User: The target is small ribosomal subunit protein bS20 from a Chloroflexota bacterium.

Target sequence: MALSNQAKKRVRQNKKSEDHNRTLRSRLSRSIRLVFQAIDDKDEKANDLIKDAQSNLDRAAKKNIIHKNKAARTKSRIDKYLNKSK

Starting nanobody, numbered sequentially along its chain: QVQLVETGGGLVQAGGSLRLSCAASGRTISDYSMAWFRQAPGTEREFVALIDDGGSTYYADSVKGRFVISRDNDKNMAYLQMNSLKSEDTAIYYCGAIRFLAGGPDIDADDVDYWGQGTQVTVSS

Computed backbone of the complex, before any changes:
């Protein structure tokens, strides 16, 4: 028996969701790396990048891309890293 | 800011085992993903193994079942147990630390923030 239209739609949606989540993880990882680089370089953009990264972490946790505890730890790491570099 | 030093390399006969150690200093590695890469002459650095900050492990297909990555955050160490060594495992092995990895095994050398100097592993017949 051929797959139902509902079954075909679920397969297509699952693949799209997996590709989207991979893209979100890559973008999040890059966003956080840029924050640490900007702090190391004492770049004036660091505060703007931190604000963006905090939003990205919160959004990723809401979407279950990362666990909320990992998001909270990462925000704390960024704050501690910034204060230590002063 | 993180310094990594690999030890445990050397000459070993095919079928033998080696354990590589990566000692980190400067900062604790507990929030870092830790990885091993290797480079044979004339090739690019090749991903070998990764252990993320939650303890999940990932391996290149060429080493699955033979190599085991581990970490000891209290000692600030990462390890690579290499069993059933083959001549094609001959390479310089590099420890790497990654400040943040959201997840998944798609890692290349550009994702690594800190590298060690490398340790030579030579597998003879």
């Amino acid at each position: 028996m051929a797959l139902s239209n509902q079954a075909k739609k679920r397969v297509r949606q699952n693949k799209k969701s997996e590709d989207h989540n991979r893209t979100l993880r890559s973008r999040l990882s890059r966003s956080i790396r840029l924050v640490f680089q900007a702090i190391d370089d004492k770049d004036e953009k660091a505060n703007d990048l931190i604000k963006d990264a905090q939003s990205n972490l919160d959004r990723a946790a809401k979407k279950n891309i990362i666990h909320k505890n990992k998001a909270a730890r990462t925000k704390s790491r960024i704050d501690k890293y910034l204060n230590k570099s002063k | 800011q993180v310094q990594l030093v690999e030890t445990g390399g050397g000459l070993v006969q095919a079928g033998g085992s080696l354990r590589l150690s990566c000692a980190a200093s400067g900062r604790t590695i507990s929030d870092y993903s830790m990885a091993w890469f290797r480079q044979a002459p004339g090739t690019e650095r090749e991903f070998v193994a990764l252990i993320d900050d939650g303890g999940s492990t990932y391996y290149a297909d060429s080493v699955k079942g033979r190599f085991v990555i581990s970490r000891d955050n209290d000692k600030n160490m990462a390890y690579l147990q290499m069993n059933s060594l083959k001549s094609e495992d001959t390479a310089i092995y590099y420890c790497g630390a990654i400040r943040f990895l959201a997840g998944g095994p798609d890692i290349d050398a550009d994702d690594v923030d800190y590298w060690g100097q490398g340790t030579q592993v030579t597998v003879s017949s």

Model: All structures and binding outcomes here are computational predictions, with no measurements behind them.

User: What happens with S to D at position 33 and F to P at position 100 of the binder?

Model: Binder S33 in CDR1 has no consistent contact, while F100 in CDR3 nestles among target L28, S29, I32, K70 and T74. Predicted binding is weaker than for the starting baseline. No reliable pose emerges, perhaps because proline cannot fill the ring's space between the helices.

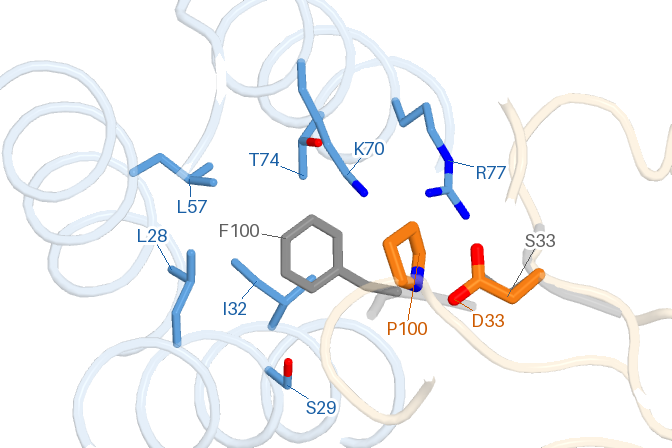
F to P at position 100 and S to D at position 33 are overlaid on the baseline pose, with old side chains gray, new ones orange, and target residues including L28, I32 and K70 blue. Here and below, any dashes link polar atoms that lie close in one sampled model; the text goes by what most predictions agree on, which may be fewer bonds.

User: How about D to R at position 31, R to N at position 99 and D to Y at position 111?

Model: Binder D31 rests against target R77, and binder D111 grazes target R33. Binder R99 lies against target F36, forms a salt bridge with D40 and shares a backbone hydrogen bond with R77. The predicted effect is negative. Placement becomes uncertain, plausibly because that bridge is removed and a positive charge arrives beside R77.

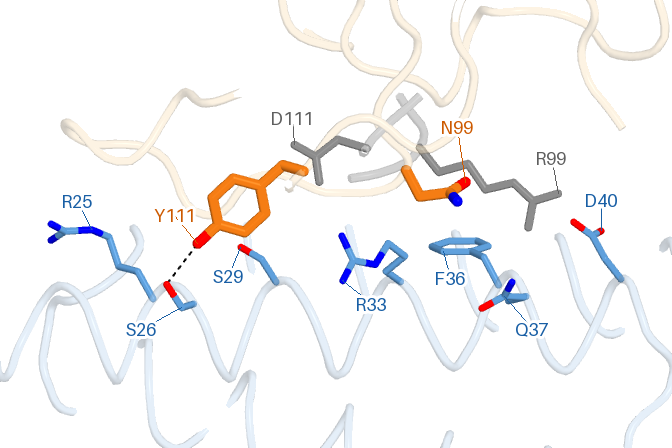
D to Y at position 111 and R to N at position 99 appear with target R33, F36 and D40.

User: And R to D at position 99, F to D at position 100 and A to R at position 102?

Model: Binder R99 pairs with target D40, F100 sits against target L28 and I32, and A102 touches target R25 and has a backbone hydrogen bond to S29. This variant has weaker predicted binding. Its contacts are unresolved, but reversing a paired charge and putting an acid among nonpolar residues could both hurt.

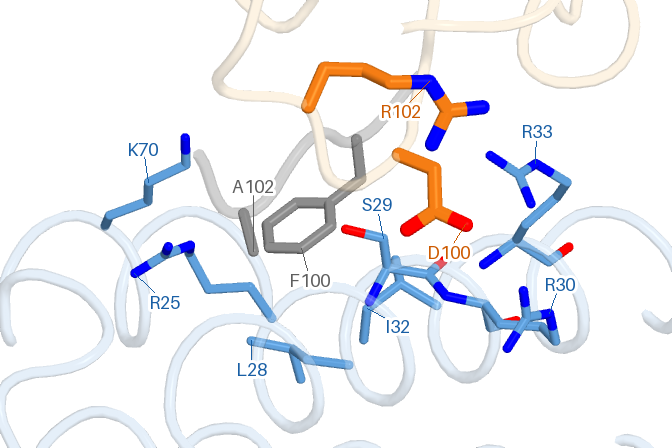
F to D at position 100 and A to R at position 102 are laid onto the baseline pose near target R25, S29 and I32.

User: What about L to N at position 101 and G to S at position 104?

Model: Binder L101 makes a backbone hydrogen bond to target K70, and binder G104 has no regular partner. Predicted binding is much stronger, so this becomes the baseline. The pose shifts: N101 keeps the backbone bond and adds a hydrogen bond to target S29, S104 meets target R25, and binder A102 gains a backbone bond to R25. Polar side chains may suit this polar stretch of helix, though neither edit can take the credit alone.

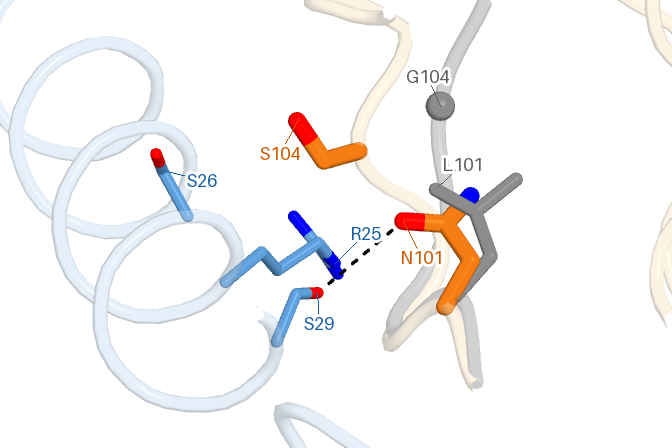
L to N at position 101 and G to S at position 104 appear beside target R25, S26 and S29.

User: What follows from R to E at position 99, A to W at position 102 and P to W at position 105?

Model: Binder R99 bridges to target D40 and now also hydrogen bonds to Y81. Binder A102 fits against target R25, L28 and S29, while P105 skims target R22. The predicted effect is strongly negative. No dependable pose forms, possibly because glutamate repels D40 and the tryptophans crowd the loop.

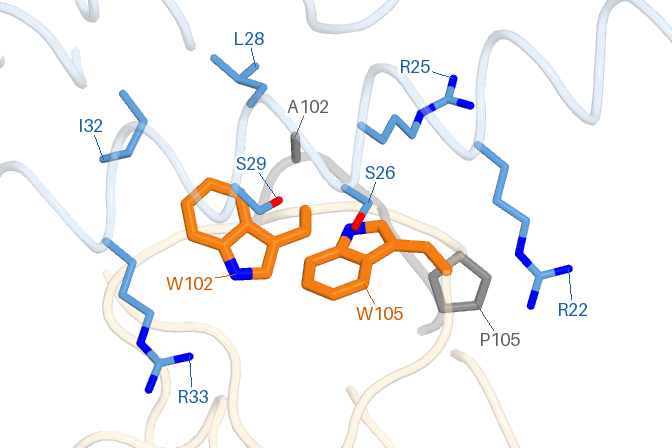
A to W at position 102 and P to W at position 105 are superimposed on the baseline pose by target R22, R25 and L28.

User: And A to F at position 102 with P to Y at position 105?

Model: Binder A102 has backbone bonds to target R25 and S29, whereas P105 only just reaches target R22. Predicted binding is much weaker. The pose is uncertain even with binder R99 intact, suggesting that at least one of these sites cannot take a large ring.

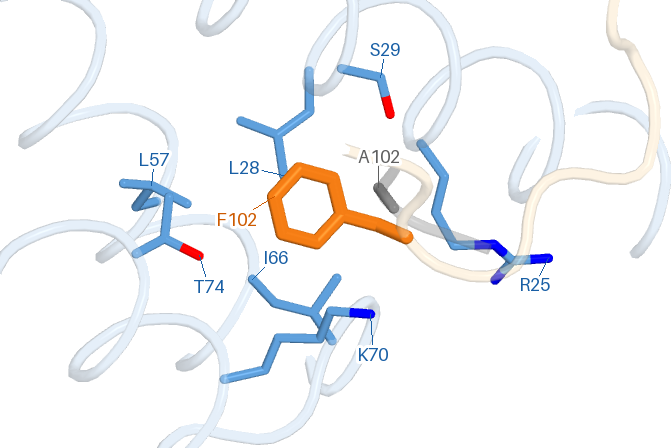
A to F at position 102 is shown among target R25, L28, I66 and K70.

User: How do D to N at position 31, D to N at position 53 and D to G at position 110 fare?

Model: Binder D31 forms salt bridges with target R73 and R77, as D53 in CDR2 does with target K70 and R73. Binder D110 has a backbone bond to target R33. The predicted effect is large and negative. G110 keeps that bond, but the salt bridges vanish, leaving N31 against R77 and N53 hardly reaching K70. Since asparagine is about the size of aspartate, lost charge is the likely cause.

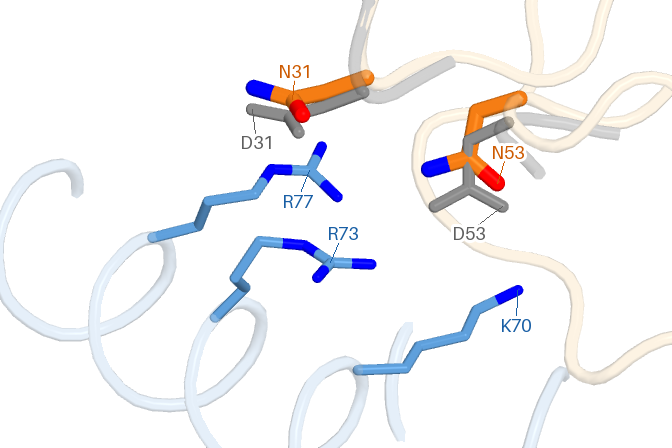
D to N at position 31 and D to N at position 53 appear with target K70, R73 and R77.

User: What about D to E at position 106, D to G at position 110 and D to H at position 111?

Model: Binder D106 forms a salt bridge with target R22. Target R33 has a backbone bond with binder D110 and a salt bridge with D111. Predicted binding is stronger, and these edits join the baseline. E106 and H111 make only glancing contact with R22 and R33, and G110 has no stable partner. Binder Y32 gains contact with target R77, but the N101 bond to target S29 disappears, as do the A102 bond and S104 contact to target R25. The contacts do not readily explain the gain.

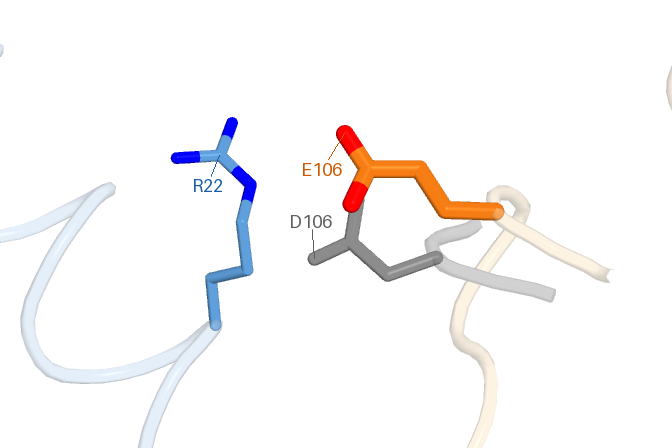
D to E at position 106 is shown beside target R22.

User: On this baseline, what do R to D at position 99, F to D at position 100 and A to R at position 102 do?

Model: Binder R99 still pairs with target D40, F100's pocket also includes target L57, and A102 adjoins target R25 and L28. Predicted binding is far weaker. The binder cannot be placed reliably, and each new charge probably meets a like charge or nonpolar surroundings.

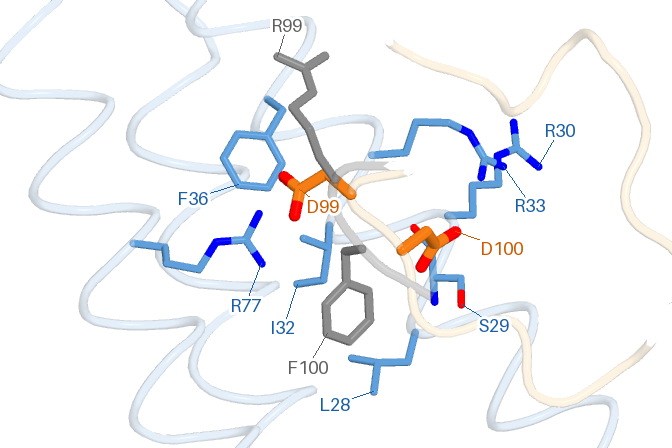
F to D at position 100 and R to D at position 99 are overlaid on the baseline pose near target I32, F36 and R77.

User: And Y to W at position 32 with A to F at position 102?

Model: Binder Y32 leans on target R77, and A102 on target R25 and L28. The predicted effect is strongly negative. No trustworthy pose results. Both edits add bulk at existing contacts, so crowding is plausible.

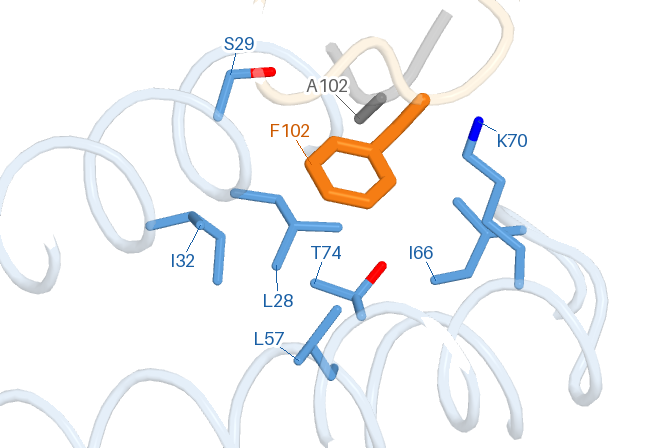
A to F at position 102 appears among target L28, I32, L57 and I66.

User: What happens with D to K at position 31 and G to N at position 103?

Model: Binder D31 bridges target R73 and R77, while G103 brushes target R25. Predicted binding becomes much weaker. K31 still touches R77 without the bridges, and N103 hydrogen bonds to target K70. Binder Y32 and D53 lose their packing against R77 and K70, respectively. Putting lysine beside arginines probably outweighs the new bond.

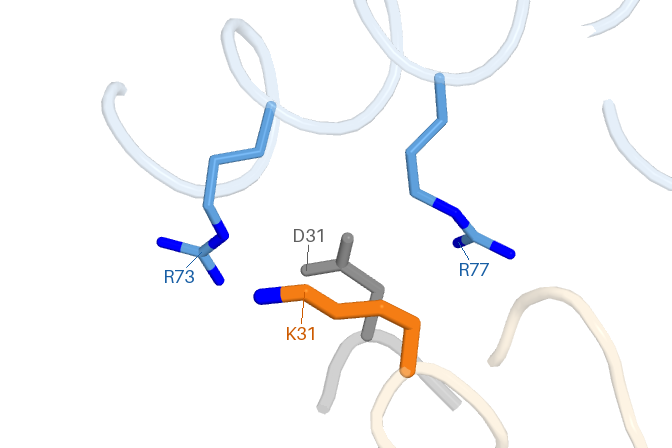
D to K at position 31 is drawn with target R73 and R77.

User: How about Y to L at position 32, A to P at position 102 and H to R at position 111?

Model: Binder Y32 contacts target R77, A102 has its backbone bond to target S29, and H111 grazes target R33. There is a large negative predicted effect. L32 has no lasting contact, P102 touches target R25 and S29 without the bond, and R111 only skims target S26, S29 and R33. Binder D31 also loses its bridge to target R73. Proline's lack of a backbone NH may explain part of the decline.

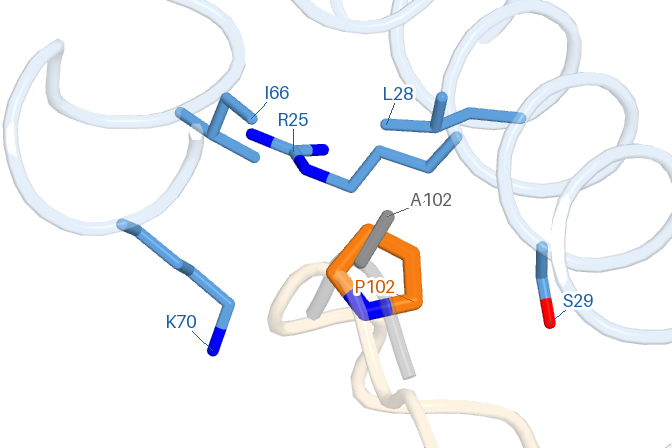
A to P at position 102 is shown by target R25, L28 and S29.

User: And D to V at position 31 with A to F at position 102?

Model: Binder D31 pairs with target R73 and R77, and A102 tucks against target R25 and L28. Predicted binding is far weaker. The new contacts are unclear, but valine cannot form salt bridges and phenylalanine may be too large.

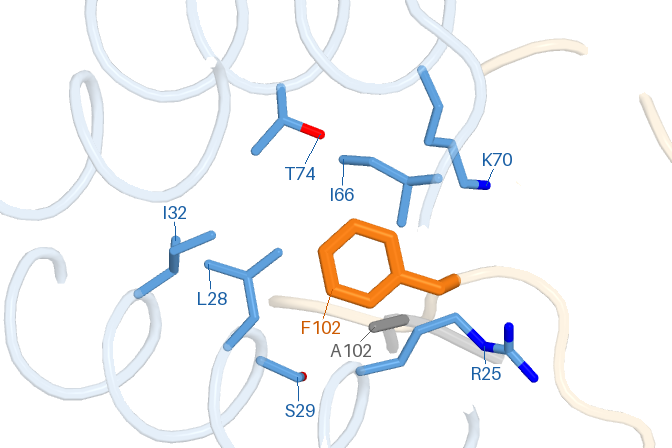
A to F at position 102 is drawn with target R25, L28 and S29.

User: What do F to S at position 100 and H to Y at position 111 give?

Model: Binder F100 fills the pocket around target L28, I32 and L57, while H111 lightly touches target R33. The predicted effect is heavily negative. No convincing pose remains, most likely because small, polar serine leaves that pocket unfilled, although the tyrosine may contribute.

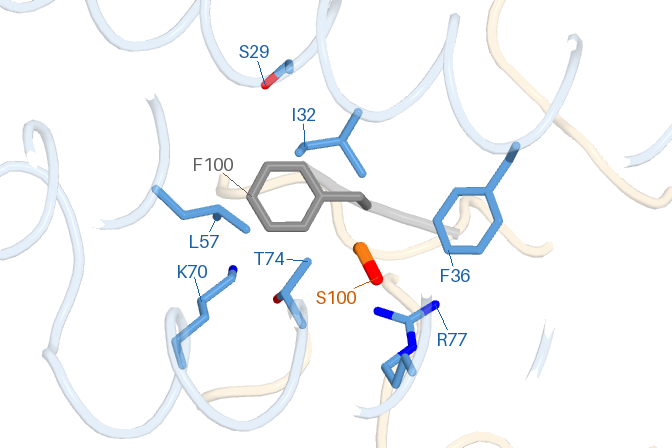
F to S at position 100 is laid onto the baseline pose among target I32, L57 and T74.

User: What about D to G at position 31 and F to Y at position 100?

Model: Binder D31 engages target R73 and R77, and F100 reaches target I32 and L57. This variant has much weaker predicted binding. Its placement is unreliable. Glycine removes the acid, and tyrosine's hydroxyl may fit the pocket poorly, but the effects cannot be separated.

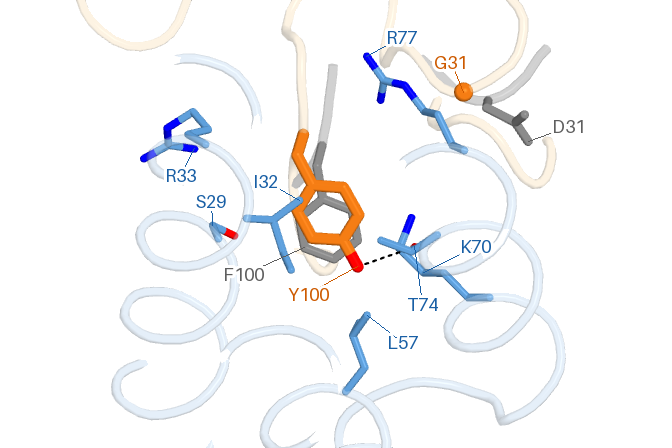
F to Y at position 100 and D to G at position 31 appear with target I32, L57 and R77.

User: And R to D at position 99 with G to D at position 110?

Model: Binder R99 contacts target F36, D40, R77 and Y81, while binder G110 has no consistent partner. The predicted effect is strongly negative. The pose is unresolved. Earlier baselines bind in the predictions with aspartate at 110, so an acid facing target D40 is the likelier problem.

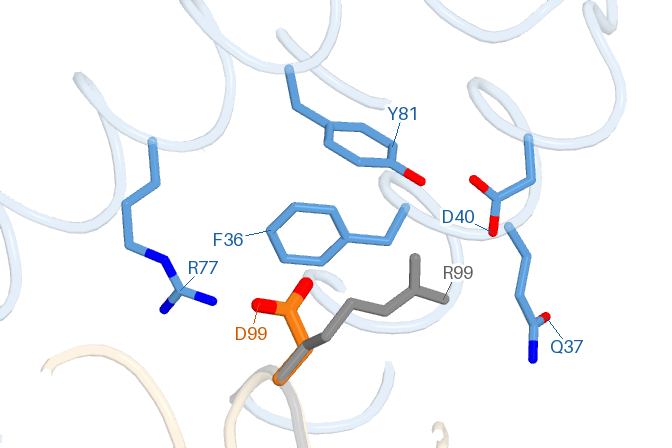
R to D at position 99 is superimposed on the baseline pose beside target F36, D40 and Y81.

User: How do N to S at position 101 and A to Q at position 102 fare?

Model: Binder N101 and A102 make backbone bonds to target K70 and S29, respectively. Predicted binding is much weaker. No clear pose emerges. Both new residues could in principle keep those bonds, so glutamine's length or an altered loop shape may be responsible.

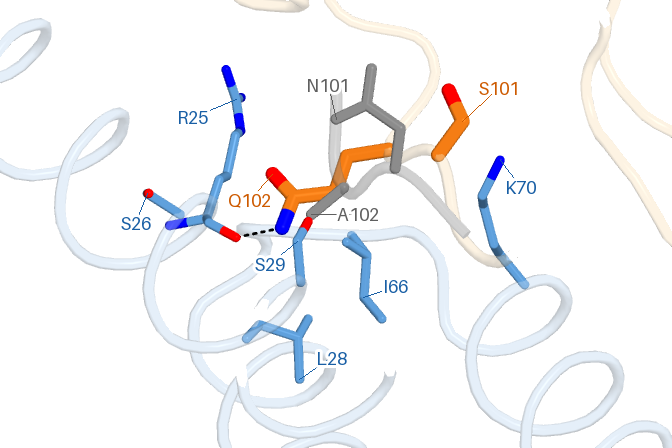
A to Q at position 102 and N to S at position 101 are shown with target R25, S29 and K70.

User: What about F to L at position 100 with A to F at position 102?

Model: Binder F100 and A102 both lie against target L28, with F100 extending to target I32 and L57. The predicted effect is large and negative. The binder has no reliable placement although both residues stay nonpolar, suggesting that shape matters too.

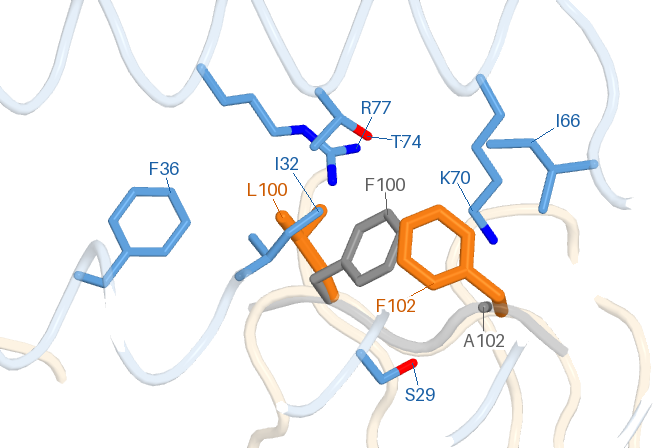
A to F at position 102 and F to L at position 100 appear near target I32, I66 and T74.

User: And R to E at position 27 with R to A at position 99?

Model: Binder R27 sits near the like charge of target K84, and R99 engages target F36, D40, R77 and Y81. Predicted binding is far weaker. The pose is uncertain, and any relief of repulsion near K84 is probably outweighed by losing R99's side chain.

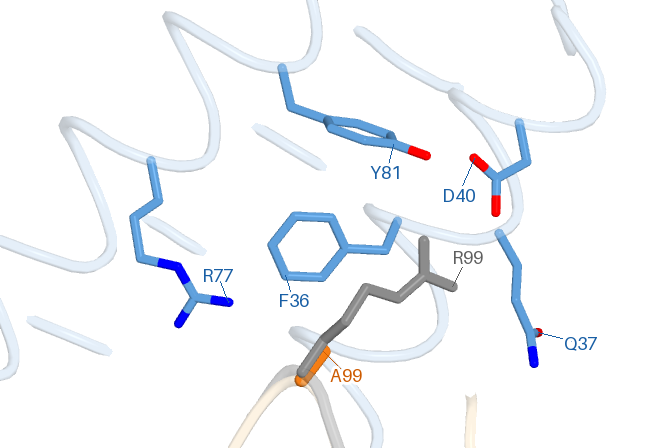
R to A at position 99 is overlaid on the baseline pose by target F36, D40 and Y81.

User: Which design is best overall?

Model: It carries L to N at position 101, G to S at position 104, D to E at position 106, D to G at position 110 and D to H at position 111. Its predicted binding is much stronger than the starting nanobody's, and its interface is modelled with confidence.

Its sequence: QVQLVETGGGLVQAGGSLRLSCAASGRTISDYSMAWFRQAPGTEREFVALIDDGGSTYYADSVKGRFVISRDNDKNMAYLQMNSLKSEDTAIYYCGAIRFNAGSPEIDAGHVDYWGQGTQVTVSS

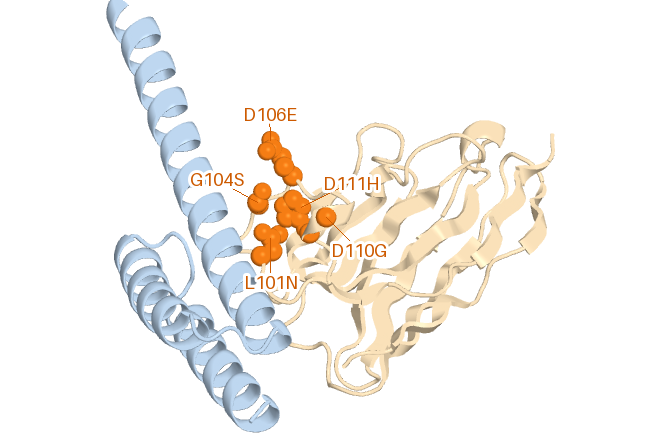
The whole final complex shows the target in pale blue and the binder in pale orange, with side chains that differ from the start as orange spheres.

User: What does this target want from a binder?

Model: The predictions favor a closely fitted CDR3 supported by acids in the other loops, though every variant combines edits, so individual roles are inferred. Binder position 99 favors arginine, long enough to lie along target F36 and charged to pair with D40. Position 100 favors phenylalanine in the pocket lined by target L28, I32 and L57. Position 102 favors alanine, which is small and keeps the backbone bond to target S29.

Binder D31 and D53 complement the basic patch of target K70, R73 and R77. Acids are not favored everywhere, since the joint edits at 106, 110 and 111 strengthen predicted binding while giving up salt bridges. The polar binder pair N101 and S104 is also favored as a set.

The predictions argue against neutralizing or reversing the charges at binder positions 31 and 99, removing the acid at 53, replacing the ring at 100, and putting bulk or proline at 102.